# Mutating a nanobody against a bacterial DUF6922 domain-containing protein

Target: MEQSDNMVSNFIEKFSPHLFWDTDRSKLDWTKHRSYIVERVLEYGLFSDWQLLRSRLSVTEIAKLAKQFRQLDTKTLAFISAISNTPKEEFRCYNTKQSNQPHWNF

Starting nanobody, numbered sequentially like the target: QVQLVESGGGLVQPGGSLRLSCAASRSISDYNIMGWYRQAPGKERESVASHLRGRATYYADSVKGRFTISRDNAKNTVYLQMNSLKPEDTAVYYCTTQEFLAEDASWGQGTQVTVSS

All structures and binding outcomes here are computational predictions, not measurements.

## 1. A56->G/L101->F/A102->R

This variant is a far better predicted binder than the starting nanobody and becomes the template. In CDR3, L101 touches only the target's F79. With the pose shifted, F101 reaches target V41, L42, W50, T76 and F79, a largely hydrophobic pocket that suits an aromatic ring and was mostly held by the binder's F100. R102, unlike the alanine, lies against target W50 and F79 and makes a backbone hydrogen bond with G45. In CDR2, G56 retains little of alanine's contact with target W21.

The binder's R53 also trades its salt bridge to target E43 for a backbone hydrogen bond to Y44. The CDR3 contacts plausibly explain the gain, but no mutation is tested alone.

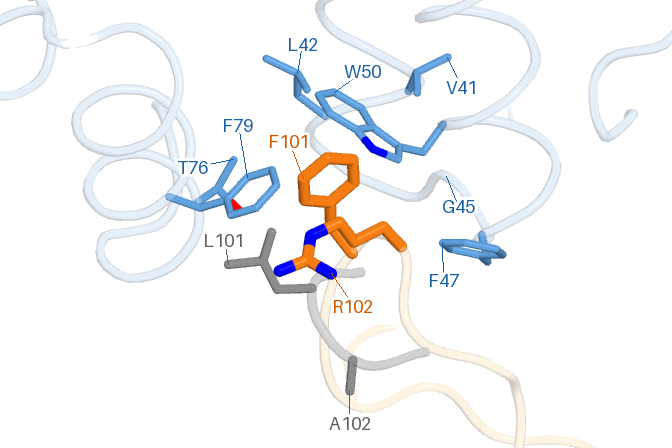
L101->F/A102->R near target W50, T76 and F79, with the old binder laid onto the new pose, old side chains gray, new ones orange and target residues blue. In every panel, a dashed line is a polar contact in that particular model; the text goes by what most predictions agree on, which may be fewer bonds.

## 2. R55->M/Y58->S/F100->H

Predicted binding is far poorer, and the model cannot place the nanobody reliably. In the template's CDR2, R55 rests against target W21 and Y44 and forms a salt bridge with E43, despite the like-charged R40 nearby. Y58 covers target P17, H18 and W21. Methionine has no charge and serine no ring, so either loss could matter, as could putting polar histidine where F100 meets target K75 and T76.

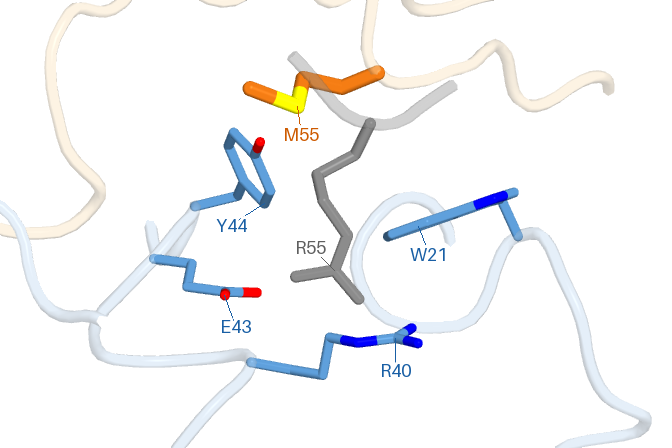
R55->M near target W21, R40, E43 and Y44, with the variant laid onto the template's pose.

## 3. G54->V/R55->Y/R102->Y/D104->G

The result is a poorer predicted binder. Y55 keeps target W21 but gives up Y44 and the E43 salt bridge. Y102 touches target F47 and F79, losing W50 and the backbone bond to G45, while the binder's F101 slips away from target V41 and T76. Positions 54 and 104 have only marginal contacts. The losses apparently outweigh a new salt bridge from binder E99 to target K75.

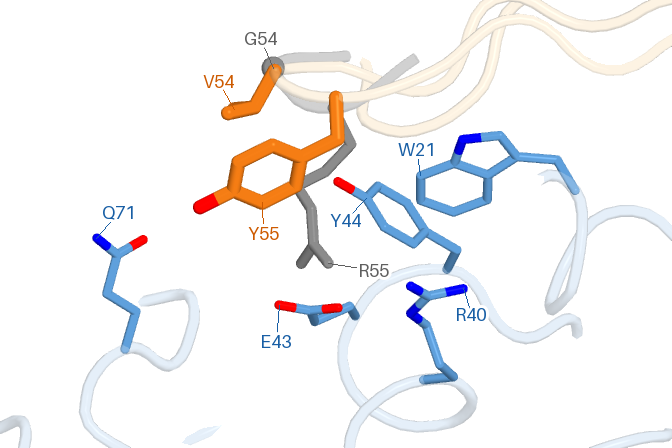
R55->Y/G54->V beside target W21, E43 and Y44.

## 4. L52->F/R55->I/R102->W

This combination is a far poorer predicted binder, with no dependable docking. The template's L52 nestles against target H18, W21 and Y44, where phenylalanine may be too bulky. Isoleucine at 55 cannot pair with target E43, and tryptophan replaces the flexible R102 with a rigid ring beside target W50 and F79.

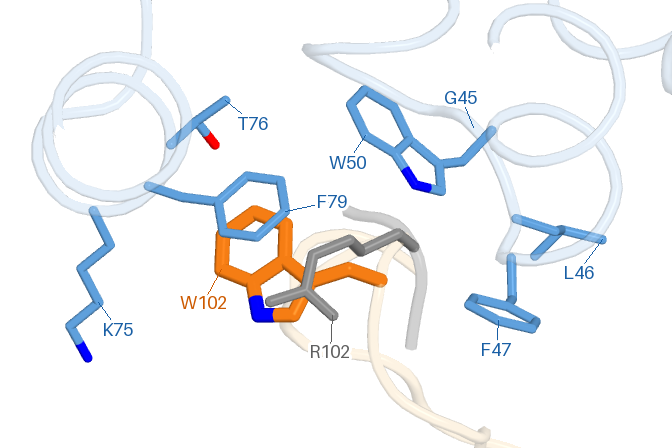
R102->W near target G45, W50 and F79.

## 5. S50->K/L52->G/R53->F/Y58->L

Again predicted binding is far poorer and the placement uncertain. Glycine and leucine remove much of the surface that L52 and Y58 present to target H18 and W21. A long, charged lysine replaces S50, which only grazes target H18. R53 bonds to target Y44 through backbone, so the effect of changing its side chain is harder to read.

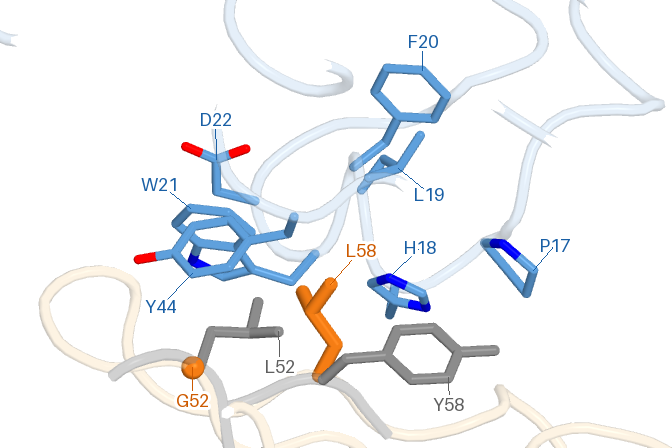
Y58->L/L52->G near target P17, H18, W21 and Y44, with the variant laid onto the template's pose.

## 6. R55->L/Y58->R/F100->I

These mutations give a far poorer predicted binder that finds no convincing pose. Arginine at 58 is unlikely to replace the E43 salt bridge lost at 55, since position 58 faces target P17, H18 and W21, where a flat ring seems more suitable. The effect of isoleucine replacing F100 beside target K75 and T76 cannot be separated out.

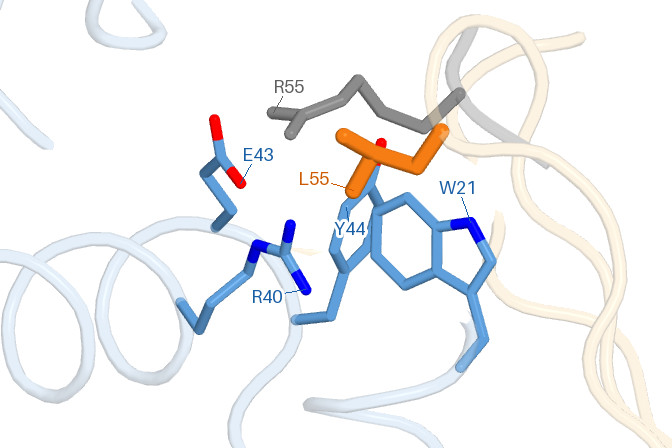
R55->L near target W21, E43 and Y44, with the variant laid onto the template's pose.

## 7. N32->D/G56->S/F100->L

The variant is a poorer predicted binder, and its pose shifts. In CDR1, N32 hydrogen-bonds to the backbone of target E43 and leans on Y44, whereas D32 holds no stable contact. Aspartate lacks asparagine's side-chain donor and may be repelled by E43. L100 moves from target K75 and T76 to L42 and G45, and S56 gains target W21 as the binder's R55 loses it.

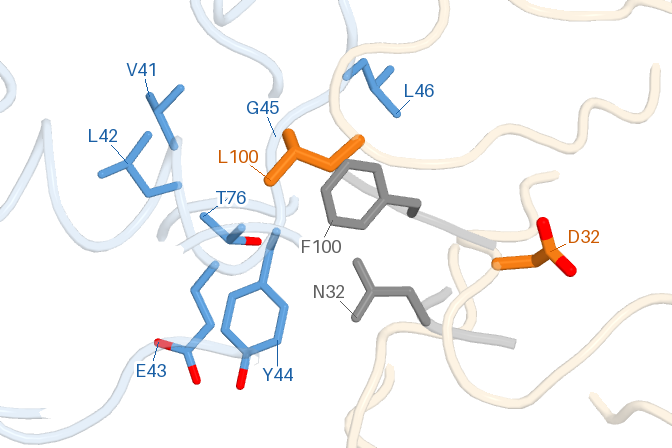
F100->L/N32->D around target L42, E43, Y44 and G45.

## 8. L52->I/R55->K/R102->E

Predicted binding becomes far poorer, with no trustworthy model of the complex. Isoleucine branches closer to the backbone than L52 and may fit target H18, W21 and Y44 less well. Lysine keeps R55's charge but lacks the flat guanidinium group that can lie against aromatic rings. Glutamate reverses R102's charge beside target W50 and F79, so the two conservative mutations need not be responsible.

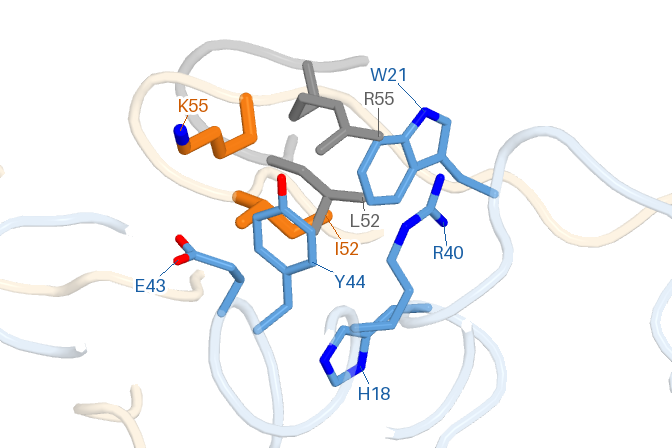
R55->K/L52->I near target H18, W21, E43 and Y44.

## 9. Y58->I/Q98->I/F100->Y

Here too the nanobody is a far poorer predicted binder and cannot be positioned with confidence. Isoleucine removes Y58's ring from target P17, H18 and W21, and at 98 it cannot reproduce glutamine's hydrogen bond to the backbone of target G45. Y100 adds a hydroxyl near target K75 and T76.

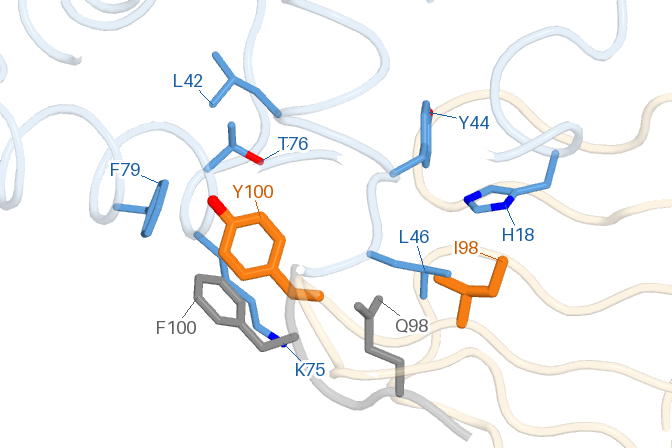
F100->Y/Q98->I near target Y44, L46, K75 and T76.

## 10. R55->H/F100->W/F101->Y/R102->N

A far poorer predicted binder results, its binding mode unresolved. Tyrosine at 101 would bring a hydroxyl into the pocket lined by target V41, L42, W50 and F79, which is costly without a hydrogen-bond partner. Meanwhile position 100 grows, and both arginines give way to shorter side chains that may not reach target E43 from 55 or W50 from 102.

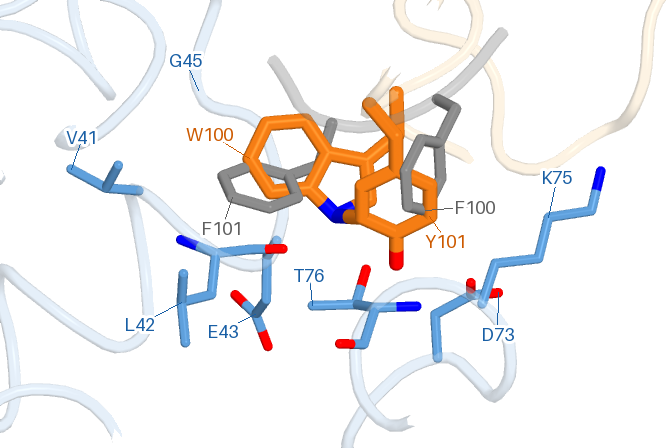
F101->Y/F100->W near target V41, L42, K75 and T76, with the variant laid onto the template's pose.

## 11. I33->V/E99->K/A105->I

This variant is a better predicted binder and replaces the template. V33 keeps isoleucine's contacts with target H18 and Y44, and position 99 has no lasting contact with either charge. I105 reaches target L46, which alanine did not. The binder's Q98 also gains L46, and F100 gains target D73. Covering a hydrophobic leucine is a reasonable explanation, though the other mutations may contribute.

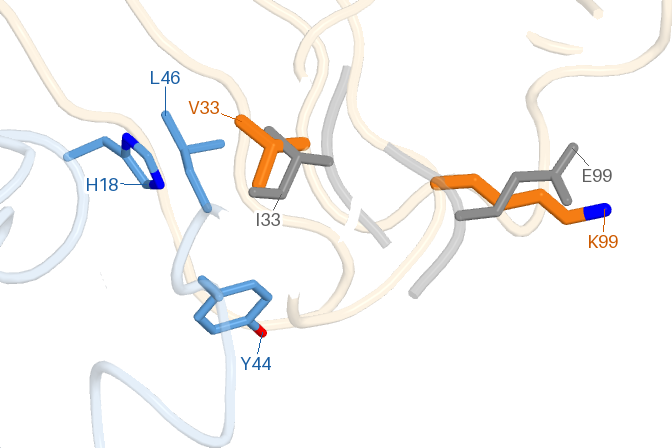
I33->V/E99->K with target H18, Y44 and L46.

## 12. N32->Y/R53->K/G56->F/F100->W

Against the new template, this is a far poorer predicted binder with no credible pose. Tyrosine removes the amide with which N32 bonds to target E43. Phenylalanine replaces a glycine at the edge of target W21, and tryptophan enlarges F100 beside target D73, K75 and T76. Crowding seems likely, while the role of K53 near target Y44 is unclear.

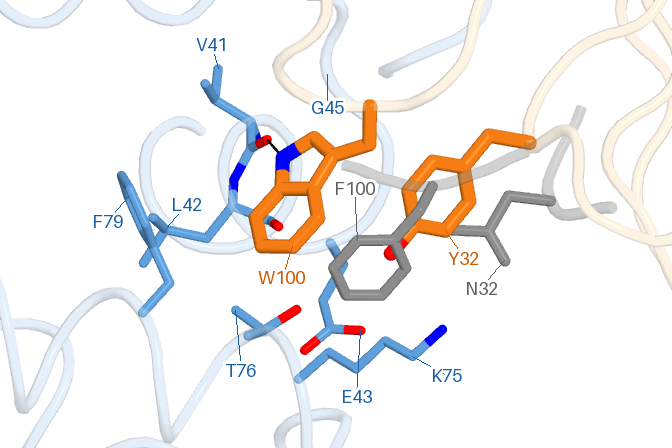
F100->W/N32->Y near target E43, K75 and T76.

## 13. L52->F/Q98->E/D104->Y

Predicted binding is far poorer, and the docking is unreliable. Phenylalanine may again overfill L52's place against target H18, W21 and Y44. Glutamate cannot donate Q98's hydrogen bond to target G45 and puts a charge beside L46. Tyrosine adds bulk where D104 only brushes target F47.

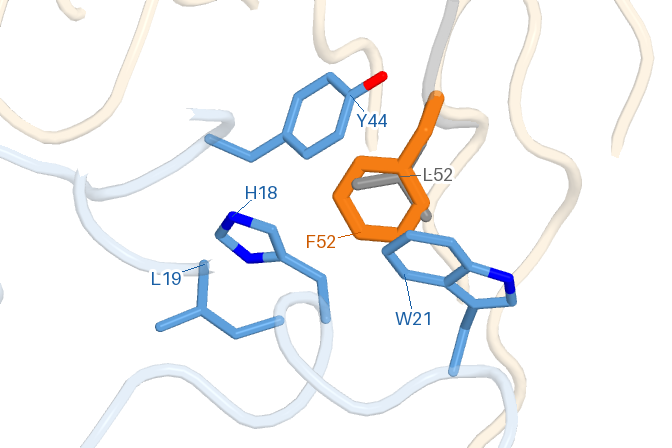
L52->F near target H18, W21 and Y44, with the variant laid onto the template's pose.

## 14. V33->E/Y58->F/R102->L

The model returns a far poorer predicted binder and no settled pose. Glutamate would put a charge in V33's nonpolar contact with target H18 and Y44. Leucine shortens and neutralizes R102, which now spans target F47, W50 and F79. F58 loses only a hydroxyl, and this combination cannot show whether that matters.

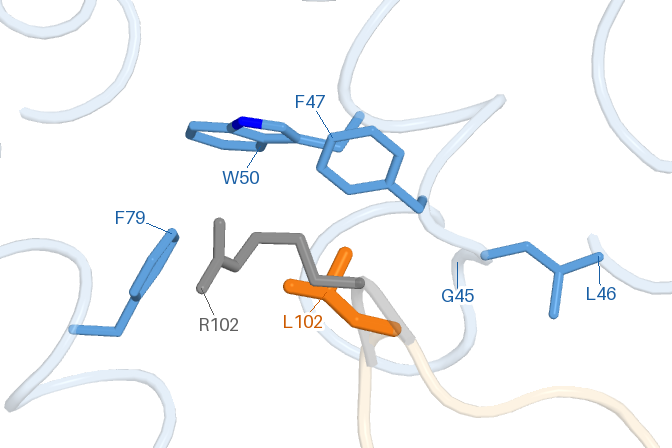
R102->L near target F47, W50 and F79.

## 15. L52->T/T57->Q/R102->T/D104->R

This is a far poorer predicted binder, although its contacts can be traced. T52 keeps target W21 and Y44 but loses H18, and T102 retains only target F79. The binder's R53 loses its bond to target Y44, and R55 its salt bridge to E43. Positions 57 and 104 remain peripheral. The short threonines appear to loosen both CDR2 and CDR3.

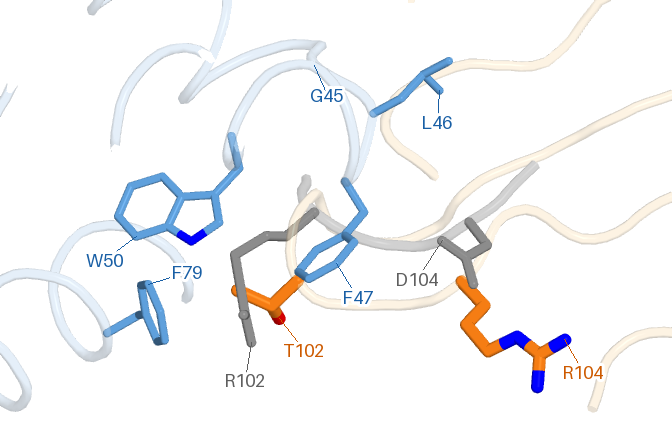
R102->T/D104->R near target G45, F47, W50 and F79.

## 16. I28->L/Y31->F/Q98->N/F100->S

The nanobody becomes a better predicted binder, and these mutations are carried forward. Positions 28 and 31 have no persistent contact before or after. N98 keeps target L46 but loses the hydrogen bond to G45. S100 gives up target D73, K75 and T76 and just skims G45.

The backbone bond to target G45 passes from the binder's R102 to F101. F101 loses target V41, and R102 exchanges target W50 for K75. A small residue at 100 may let CDR3 settle differently, but the contacts alone do not explain the gain.

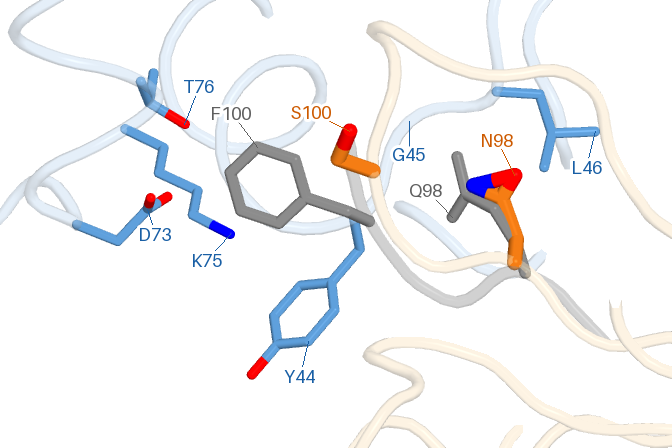
Q98->N/F100->S near target G45, L46, K75 and T76.

## 17. N32->K/Y58->W/N98->R/I105->P

Predicted binding is far poorer, despite new polar contacts. K32 trades a backbone hydrogen bond for a salt bridge with target E43. W58 keeps tyrosine's contacts and bonds to the backbone of target P17, while R98 bonds to that of Y44 and G45. However, P105 nearly loses target L46, the binder's V33 loses target H18, and F101 loses target T76 and its G45 bond, though it gains L46. The larger side chains may gain their bonds by displacing better-fitting neighbours.

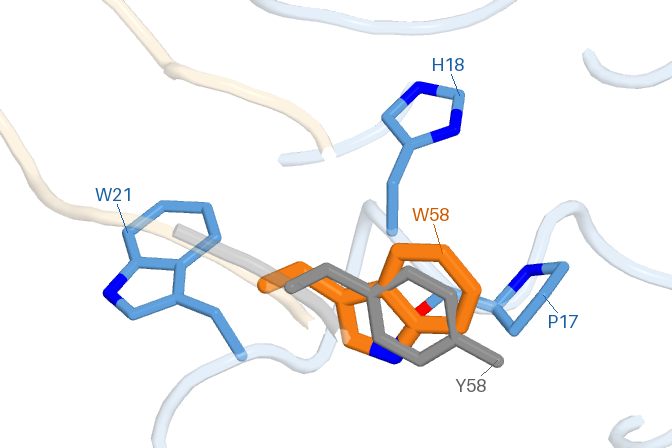
Y58->W against target P17, H18 and W21.

## What the predictions favor

Variant 16 is the best design overall, a far better predicted binder than the start, with a confidently modelled interface. It combines the mutations of variants 1, 11 and 16.

Final sequence: QVQLVESGGGLVQPGGSLRLSCAASRSLSDFNVMGWYRQAPGKERESVASHLRGRGTYYADSVKGRFTISRDNAKNTVYLQMNSLKPEDTAVYYCTTNKSFREDISWGQGTQVTVSS

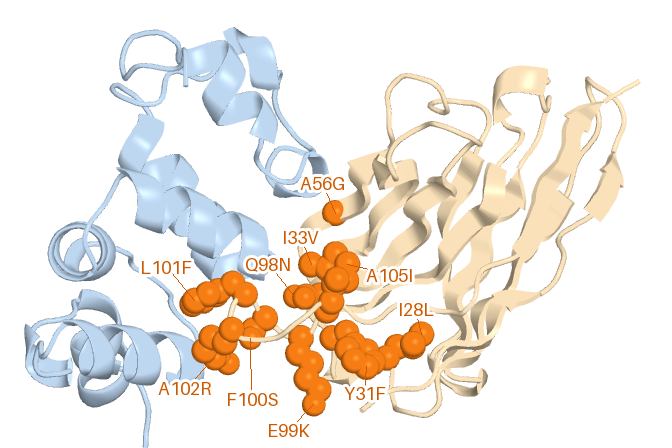
The final complex, with the target pale blue, the binder pale orange and side chains that differ from the start as orange spheres.

Because mutations always come in groups, each preference is an inference. In CDR3, the predictions favor phenylalanine at 101 in the target's L42, W50, T76 and F79 pocket, with its backbone bonded to G45. They favor arginine at 102 beside target F79, and isoleucine at 105 with a neutral amide at 98 over target L46. Once F101 holds the pocket, position 100 can be a small serine.

On the target's H18, W21 and Y44 surface, the predictions favor compact hydrophobic side chains at binder positions 33 and 52, with tyrosine at 58 extending to target P17. Target E43 is served by a hydrogen bond from the binder's N32 and a salt bridge from R55.

The predictions disfavor replacing the binder's L52, R55, Y58 or R102, since every variant that does so fares worse. They also argue against acidic residues at 32, 33 or 98, and against bulkier side chains that add hydrogen bonds at the expense of the existing fit.